Researcher: The surface this antibody Fv covers is mostly helices and neighbouring loops, on a TusA family sulfurtransferase from Alphaproteobacteria.

The target is: MDLRGLKCPLPALRTRKALAHRTPGATLIVLADDPLARLDIAHLCREGGHALDAVEPLDAGGWRFRIRTRGG

The starting design is: VH: EVQLQQSGPDLVKPGASVKISCKTSGYTFTDYAMHWVKQSHGKSLEWIGGIDPEYSKASYNQKFKDKATMTVDKSSSTGYMELRSLTSEDSAVYYCTRYNFGARGIVAFDYWGQGTLVTVSS VL: DIQMTQTTSSLSASLGDRVTITCSASQGDEIIVNWYQQKPDGTVKLLIYYASKLHSGVPSRFSGSGSGTDYSLTISNLEPEDIATYYCQQMGYFPFTFGGGTKLEIK

Backbone model:
């Protein structure tokens, strides 16, 4: 999912929606560049029991998140 | 219990700067964004901005971009907001607040500091 | 910017009354609406998040409803400690914006 250009809380809201509909163990890739999106997505994963396997900075700014869903 | 404890009131002269502190306890400081809100006397609340305390990355309301600077000190679990080039329009109560984004639907400022009165007098 | 409008700036009511405070948004698409209580001493607390969900520790006499552009906060069985100003807020789009507030007094 490419959510760059969206501002807090929208990247995290759309990520939460996508994770709720995935099967357990599925991988979701999210791109976001809002300065606060990292915190929102990290908190979402922690509270939802999803594994945040990677958080990588992008060259042009922002983050690439690799999330493994617990399912929902 | 989550607590945000702000520094005491300030009386300052026009053109000066002021730095307000917000010391937190009862939660992991780097897990939640800290936001700042202004309330002028008899007026509504205005959002100033928010900061990610782990990476010191901030988003500002464009209205306050040239007025306010948010910083953090992770070692003391304390956030700061500096207001520069003060005028009488900056006289207000300023709040720090914890931003909570939760998997179960919360998206809100769930805990607030007690407020810091800043008075700019000529 | 999304404007949040509370048309009633002050209300007077009696103990035990049911009070409804309204809030309208200039746009309703993808917004999240919260309600805050500000006591006379300046203390601010979250009451309702996501239009209708009660924050931890908030008495069940508080409730929220609404969708789209129209939202309301209801206080049933009014108590003396409910003397406060009540603010709605949107969190969906920067800048986050608050309503003008509704001051509740008990006569």
């Amino acid at each position: 999912m490419d959510l760059r250009g969206l501002k807090c809380p929208l990247p995290a809201l759309r990520t939460r929606k996508a994770l709720a509909h995935r099967t357990p163990g599925a991988t979701l890739i999210v791109l976001a560049d809002d300065p606060l999106a990292r915190l929102d997505i990290a908190h979402l994963c922690r509270e939802g029991g999803h594994a945040l396997d990677a958080v990588e900075p992008l060259d042009a700014g922002g983050w690439r998140f690799r999330i493994r869903t617990r399912g929902g | 219990e989550v607590q945000l404890q702000q520094s005491g009131p300030d009386l300052v002269k026009p053109g000066a700067s002021v730095k307000i502190s917000c010391k937190t306890s009862g939660y992991t400081f780097t897990d939640y964004a800290m936001h700042w809100v202004k309330q002028s006397h008899g007026k509504s609340l205005e959002w100033i901005g928010g900061i990610d305390p782990e990476y010191s990355k901030a988003s500002y309301n464009q209205k306050f971009k040239d007025k306010a600077t948010m910083t953090v000190d992770k070692s003391s679990s304390t956030g700061y907001m500096e207001l520069r080039s003060l005028t009488s329009e900056d006289s207000a109560v300023y709040y720090c607040t914890r931003y909570n984004f939760g998997a179960r639907g919360i998206v809100a400022f769930d805990y607030w500091g007690q407020g810091t009165l800043v008075t700019v007098s000529s | 910017d999304i404007q949040m409008t509370q048309t009633t700036s002050s209300l007077s009511a009696s103990l035990g009354d049911r009070v409804t405070i309204t809030c309208s948004a200039s746009q309703g698409d993808e917004i999240i609406v919260n309600w805050y209580q500000q006591k006379p001493d300046g203390t601010v607390k979250l009451l309702i998040y996501y239009a209708s969900k009660l924050h931890s520790g908030v008495p069940s006499r508080f409730s929220g409803s609404g969708s789209g552009t129209d939202y309301s906060l209801t206080i049933s069985n009014l108590e003396p400690e409910d003397i406060a100003t009540y603010y709605c807020q949107q969190m969906g789009y920067f800048p986050f914006t608050f309503g003008g507030g509704t001051k509740l007094e008990i006569k």

How should I read your answers?

Modeller: Every structure and binding effect here is a computational prediction, not a measurement. Binder residues carry HC or LC, for heavy or light chain, and the rest are the target's. Numbering is sequential along each chain. Each step is made on, and compared with, the template, the best design so far.

Researcher: Do HC glycine 50 to lysine and HC phenylalanine 101 to leucine undermine what the template does well?

Modeller: Yes, severely: no reliable complex is predicted. HC Phe101, in CDR-H3, rests against Pro9, Ala12, Leu13, Asp40 and Leu44, and leucine may fill that largely hydrophobic patch less well. HC Gly50 grazes Leu36, where a long, charged lysine may not fit. Either could be responsible.

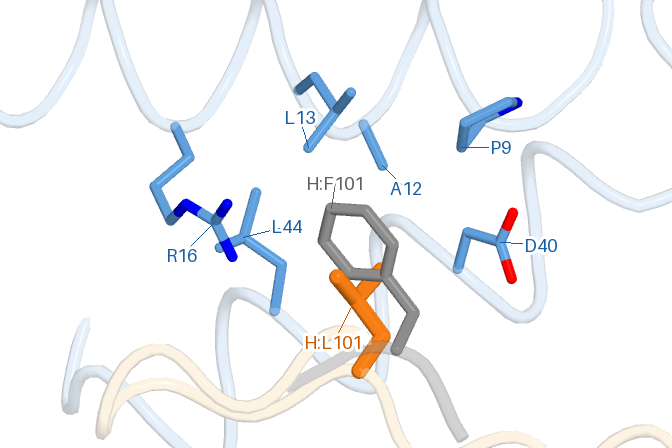
HC phenylalanine 101 to leucine near Pro9, Leu13 and Leu44, with the old side chain gray, the new one orange and target residues blue. These views use one predicted model apiece and draw its polar contacts as dashes; a bond that most other predictions lack is treated as absent in the text.

Researcher: Does HC tyrosine 55 to threonine, with HC serine 59 to asparagine, enhance affinity?

Modeller: No, predicted affinity is comparable. In CDR-H2, threonine gives up most of the tyrosine's packing on Arg38. Asparagine trades the serine's Leu36 contact for Pro35 and a hydrogen bond to Asp34. The changes may offset each other, or both be minor.

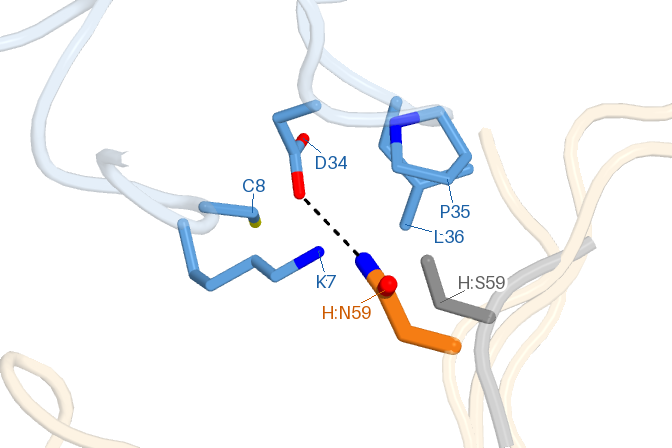
HC serine 59 to asparagine beside Asp34, Pro35 and Leu36.

Researcher: What does HC tyrosine 55 to tryptophan, with HC serine 59 to alanine, do to binding?

Modeller: Nothing notable; predicted binding holds steady. The larger ring keeps Arg38 and reaches the target's Val55 and Trp63, while alanine meets Leu36 as serine does. Extra contact here brings no evident benefit.

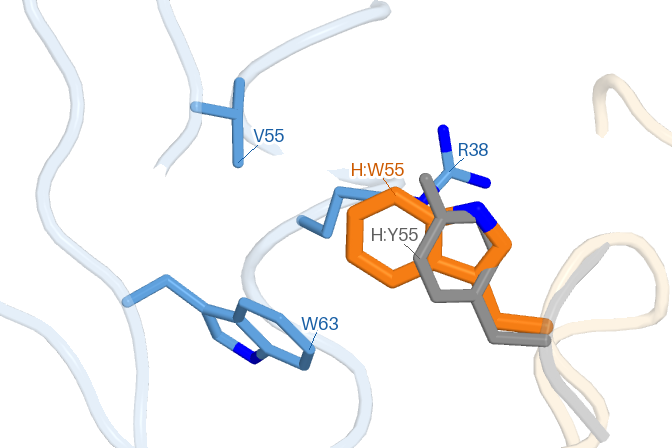
HC tyrosine 55 to tryptophan beside the target's Arg38, Val55 and Trp63.

Researcher: What's the likely effect of HC threonine 30 to serine with HC aspartate 52 to serine?

Modeller: No real change is predicted. HC position 30 only brushes Leu39 either way. HC Ser52 keeps the aspartate's contact with Leu39 but loses its salt bridge to Arg38, and HC Tyr55 now leans on Leu39 too. The salt bridge appears dispensable.

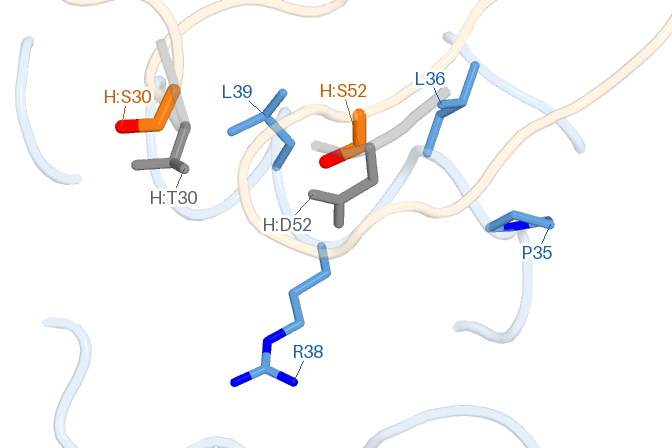
HC threonine 30 to serine and HC aspartate 52 to serine near Arg38 and Leu39.

Researcher: Can a variant with HC proline 53 to arginine and LC glycine 92 to proline out-bind the template?

Modeller: No, it falls far short, with no dependable binding mode predicted. HC Pro53 lies at the edge of Leu39, and LC Gly92 at the edge of Pro9 and Leu10. Such light contacts explain little, but removing or adding a proline could reshape either loop.

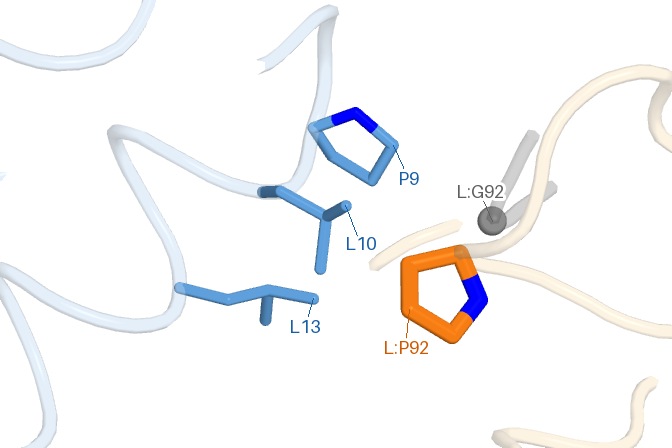
LC glycine 92 to proline near Pro9, Leu10 and Leu13.

Researcher: Assume HC tyrosine 55 and HC serine 59 both change to proline. Is binding predicted to drop?

Modeller: Yes, steeply, and the Fv cannot be placed with confidence. The original residues meet Arg38 and Leu36, yet both positions tolerate other substitutions. That suggests a backbone problem, since proline restricts the chain's angles and lacks an amide hydrogen.

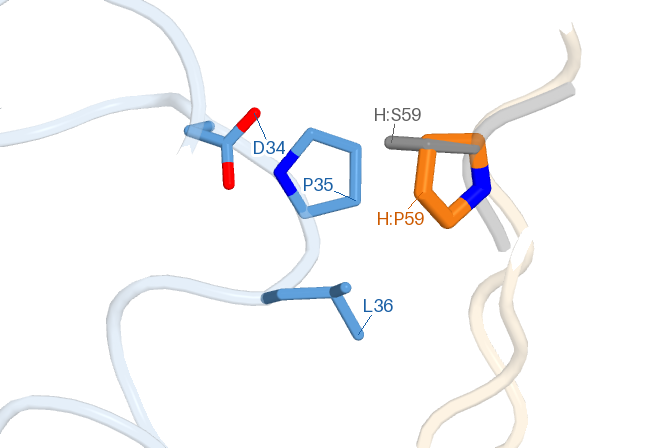
HC serine 59 to proline beside Asp34, Pro35 and Leu36.

Researcher: Do HC glycine 50 to leucine and HC tyrosine 55 to tryptophan undermine the template's hold?

Modeller: Yes, badly; the prediction yields no trustworthy complex. Tryptophan is tolerated against Arg38 in step 3, so suspicion falls on the leucine. Both variants that replace HC Gly50 fare poorly, suggesting little room there beside Leu36.

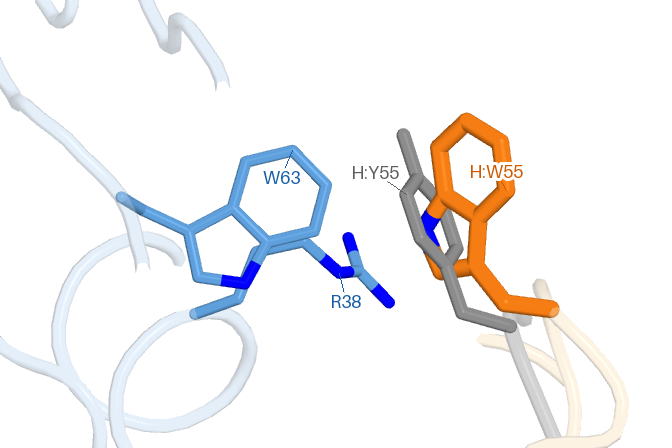
HC tyrosine 55 to tryptophan near Arg38 and Trp63.

Researcher: Does HC asparagine 100 to tyrosine, with HC valine 107 to isoleucine, enhance affinity?

Modeller: Yes, predicted affinity is enhanced, and this becomes the template. Where asparagine merely skims His43, the longer tyrosine hydrogen-bonds to Glu47. Isoleucine keeps the valine's Pro9 contact and extends to hydrophobic Leu13, which LC Ile32 releases. HC Ser59 gains a hydrogen bond to Asp34, and the backbone bond to Arg16 shifts from HC Gly102 to HC Ala103. Either CDR-H3 substitution could supply the gain.

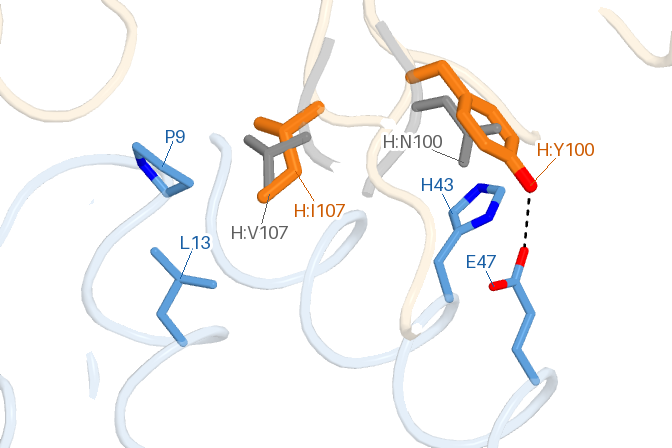
HC asparagine 100 to tyrosine and HC valine 107 to isoleucine with Pro9, Leu13, His43 and Glu47.

Researcher: What does HC aspartate 52 to tyrosine, with HC arginine 104 to glycine, do?

Modeller: It greatly weakens predicted binding, leaving no convincing complex. Serine already does without the aspartate's salt bridge to Arg38, so the tyrosine's bulk beside Leu39 is a likelier problem. HC Arg104 only grazes Arg16 and Glu47, but glycine might loosen CDR-H3.

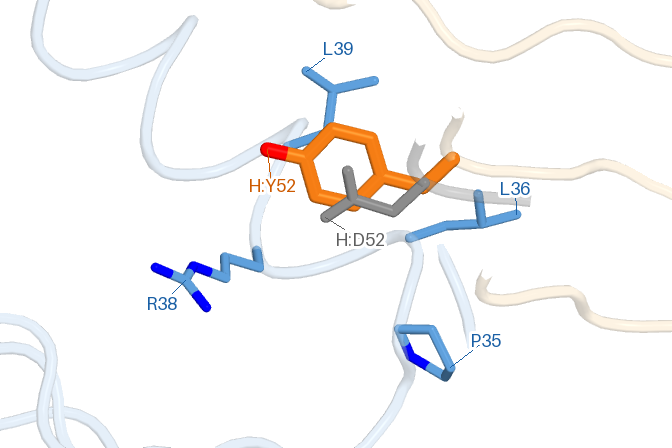
HC aspartate 52 to tyrosine near Leu36, Arg38 and Leu39.

Researcher: What's the likely effect of HC arginine 104 to lysine alone?

Modeller: Likely no real change in predicted binding. Lysine keeps the positive charge and the light touch on Arg16, losing only a marginal contact with Glu47. Arginine itself seems unnecessary here.

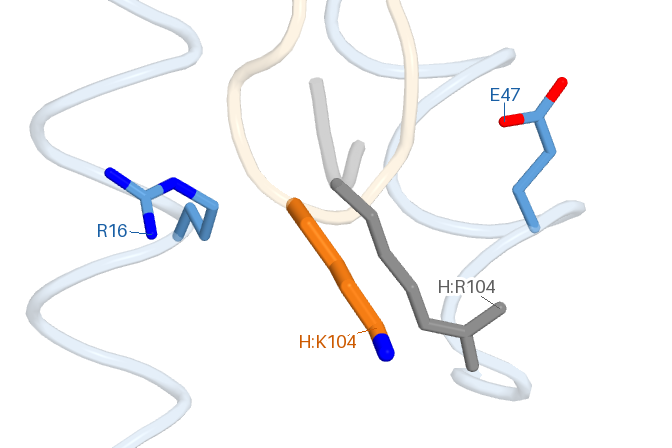
HC arginine 104 to lysine near Arg16 and Glu47.

Researcher: Can HC tyrosine 99 to phenylalanine, with LC tyrosine 93 to phenylalanine, beat the template?

Modeller: No, they are predicted to tie. Without its hydroxyl, HC Phe99 keeps Cys8 but loses Asp40, while LC Phe93 still lies against Leu10. HC Tyr100 loses its hydrogen bond to Glu47, and HC Ala103 its contacts with Arg16 and Leu44. None of these losses appears decisive.

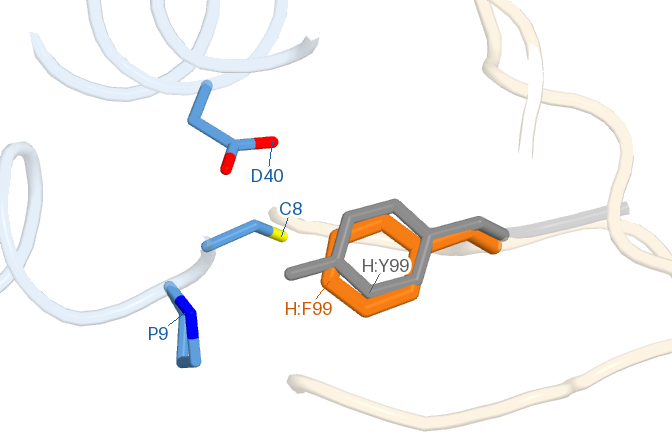
HC tyrosine 99 to phenylalanine beside Cys8, Pro9 and Asp40.

Researcher: Assume HC tyrosine 99 to leucine, again with LC tyrosine 93 to phenylalanine. Is binding predicted to drop?

Modeller: No, it's predicted to stay level. Leucine leaves Cys8 and only skims Asp40 and His43, and LC Phe93 eases off Leu10. HC Phe101 loses Leu44 and HC Ser59 loses Asp34, while the backbone bond to His43 passes from HC Asp31 to HC Phe101. HC Tyr100 settles against His43 and Glu47, perhaps compensating.

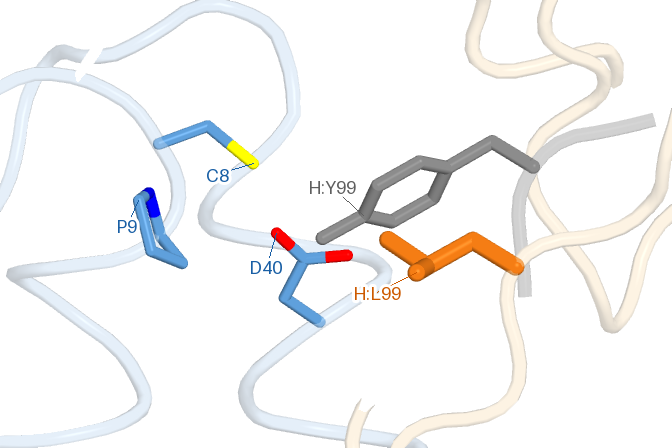
HC tyrosine 99 to leucine beside Cys8, Pro9 and Asp40.

Researcher: Do HC tyrosine 32 to tryptophan and LC phenylalanine 94 to asparagine undermine the template's strengths?

Modeller: No, they're predicted to build on them, and both carry forward. In CDR-H1, tryptophan offers His43 a broader ring than tyrosine. In CDR-L3, phenylalanine simply rests on Lys7 and Cys8, whereas asparagine keeps Lys7 and hydrogen-bonds to the Cys8 backbone, a good match for an exposed loop. LC Ile32 regains Leu13, though HC Phe101 loses Pro9 and Asp40, and HC Ser59 its bond to Asp34. The credit cannot be divided.

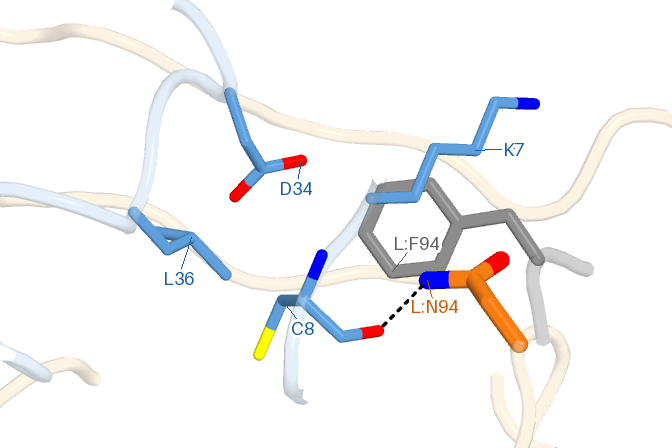
LC phenylalanine 94 to asparagine near Lys7, Cys8, Asp34 and Leu36.

Researcher: Does HC tryptophan 32 back to tyrosine, with LC asparagine 94 to threonine, enhance affinity?

Modeller: No, predicted affinity is diminished. Tyrosine still meets His43, but the shorter threonine loses the Cys8 hydrogen bond and hardly reaches Lys7. A salt bridge from LC Glu30 to Arg14 and contact between LC Tyr93 and Leu10 don't compensate. The lost bond is a plausible cause, though the smaller ring may matter too.

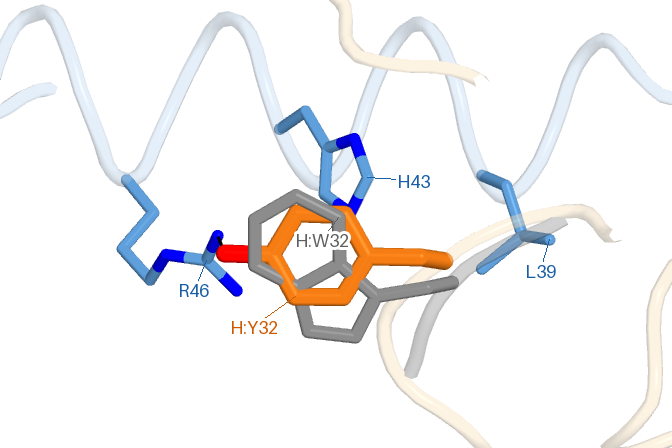
HC tryptophan 32 to tyrosine near Leu39, His43 and Arg46.

Researcher: What does HC alanine 33 to leucine do?

Modeller: It strengthens predicted binding and joins the template. Alanine scarcely reaches Leu36 and Leu39, while leucine nestles against both, apparently filling a hydrophobic gap. HC Tyr99 also gains a hydrogen bond to Asp40, and HC Phe101 contact with His43. As the only substitution, this CDR-H1 leucine earns the credit.

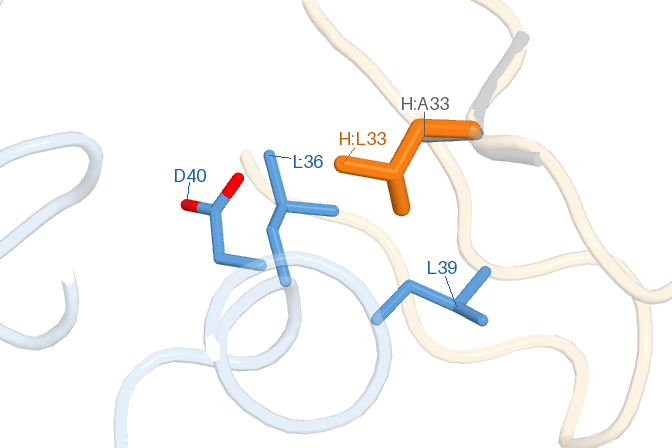
HC alanine 33 to leucine beside Leu36, Leu39 and Asp40.

Researcher: What's the likely effect of HC glycine 102 to serine with LC tyrosine 93 to leucine?

Modeller: A loss in binding is predicted, so the template stands. HC position 102 stays marginal at Glu47, and LC Leu93 brushes Leu10 as well as Pro9. HC Phe101 loses His43, but the HC Ala103 and Arg104 backbones gain hydrogen bonds to Arg16, and LC Glu30 pairs with Arg14. These contacts don't clearly explain the loss; CDR-H3 may need glycine's flexibility.

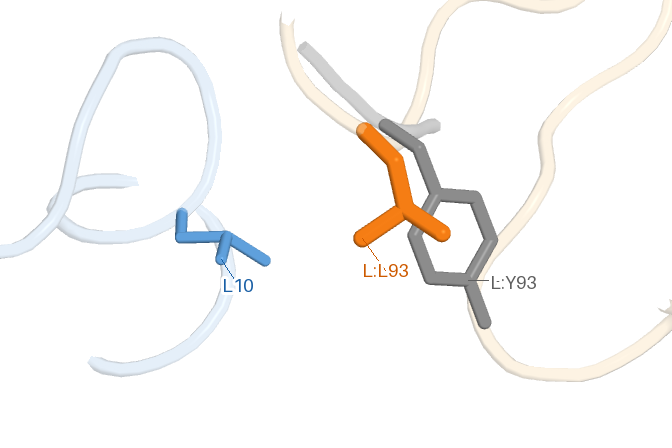
LC tyrosine 93 to leucine beside Leu10.

Researcher: Can HC glutamate 54 to lysine, with HC lysine 57 to leucine, out-bind the template?

Modeller: No, the prediction is a tie. HC Lys54 lies against Arg38 as glutamate does, but brings like charges together. HC Leu57 keeps the lysine's Pro35 contact and adds Trp63. Repulsion and hydrophobic contact may cancel, or neither may matter much.

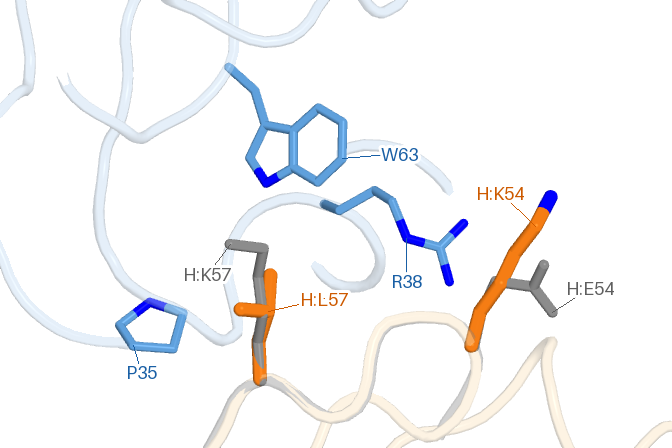
HC glutamate 54 to lysine and HC lysine 57 to leucine near Pro35, Arg38 and Trp63.

Researcher: Assume HC leucine 33 to phenylalanine and HC serine 59 to isoleucine. Is binding predicted to drop?

Modeller: Yes, sharply, with no credible complex. HC Leu33 already fits against Leu36 and Leu39, and HC Ser59 against Pro35 and Leu36. A rigid ring, a branched side chain or both may overcrowd the space around Leu36.

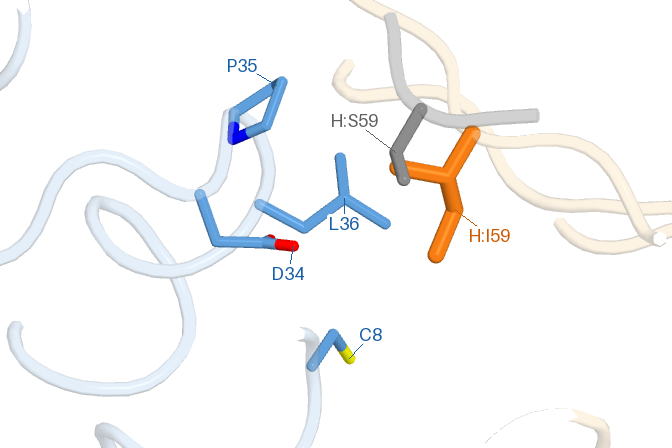
HC serine 59 to isoleucine near Asp34, Pro35 and Leu36.

Researcher: Which design is best overall?

Modeller: The template from step 15, with a confidently modelled interface and far better predicted binding than the start. It carries HC Trp32, HC Leu33, HC Tyr100, HC Ile107 and LC Asn94.

Its sequence is: VH: EVQLQQSGPDLVKPGASVKISCKTSGYTFTDWLMHWVKQSHGKSLEWIGGIDPEYSKASYNQKFKDKATMTVDKSSSTGYMELRSLTSEDSAVYYCTRYYFGARGIIAFDYWGQGTLVTVSS VL: DIQMTQTTSSLSASLGDRVTITCSASQGDEIIVNWYQQKPDGTVKLLIYYASKLHSGVPSRFSGSGSGTDYSLTISNLEPEDIATYYCQQMGYNPFTFGGGTKLEIK

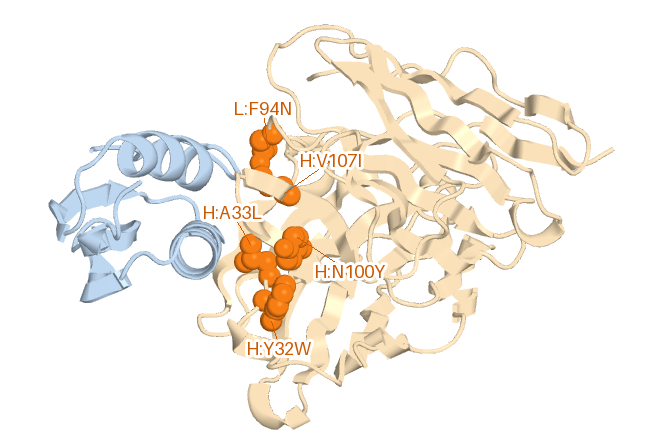
The whole final complex, with the target pale blue, the binder pale orange and side chains that differ from the start as orange spheres.

Researcher: What does this target want from a binder?

Modeller: The predictions favor well-fitted hydrophobic side chains: HC Leu33 against Leu36 and Leu39, HC Phe101 over Ala12, Leu13, His43 and Leu44, and HC Ile107 on Pro9 and Leu13, supported by LC Ile32 and LC Phe96. They favor HC Trp32 at His43 together with a polar LC Asn94 that reaches the Cys8 backbone. HC Tyr100 arrives with HC Ile107, but its Glu47 bond does not persist, so its role is uncertain.

Contacts around Arg38 and Trp63 appear to offer little, and HC position 99 accepts phenylalanine or leucine. Judging from paired substitutions, the predictions argue against bulk at HC positions 50 and 52, enlarging HC positions 33 and 59 together, adding or removing loop prolines, and replacing HC Phe101 or HC Gly102.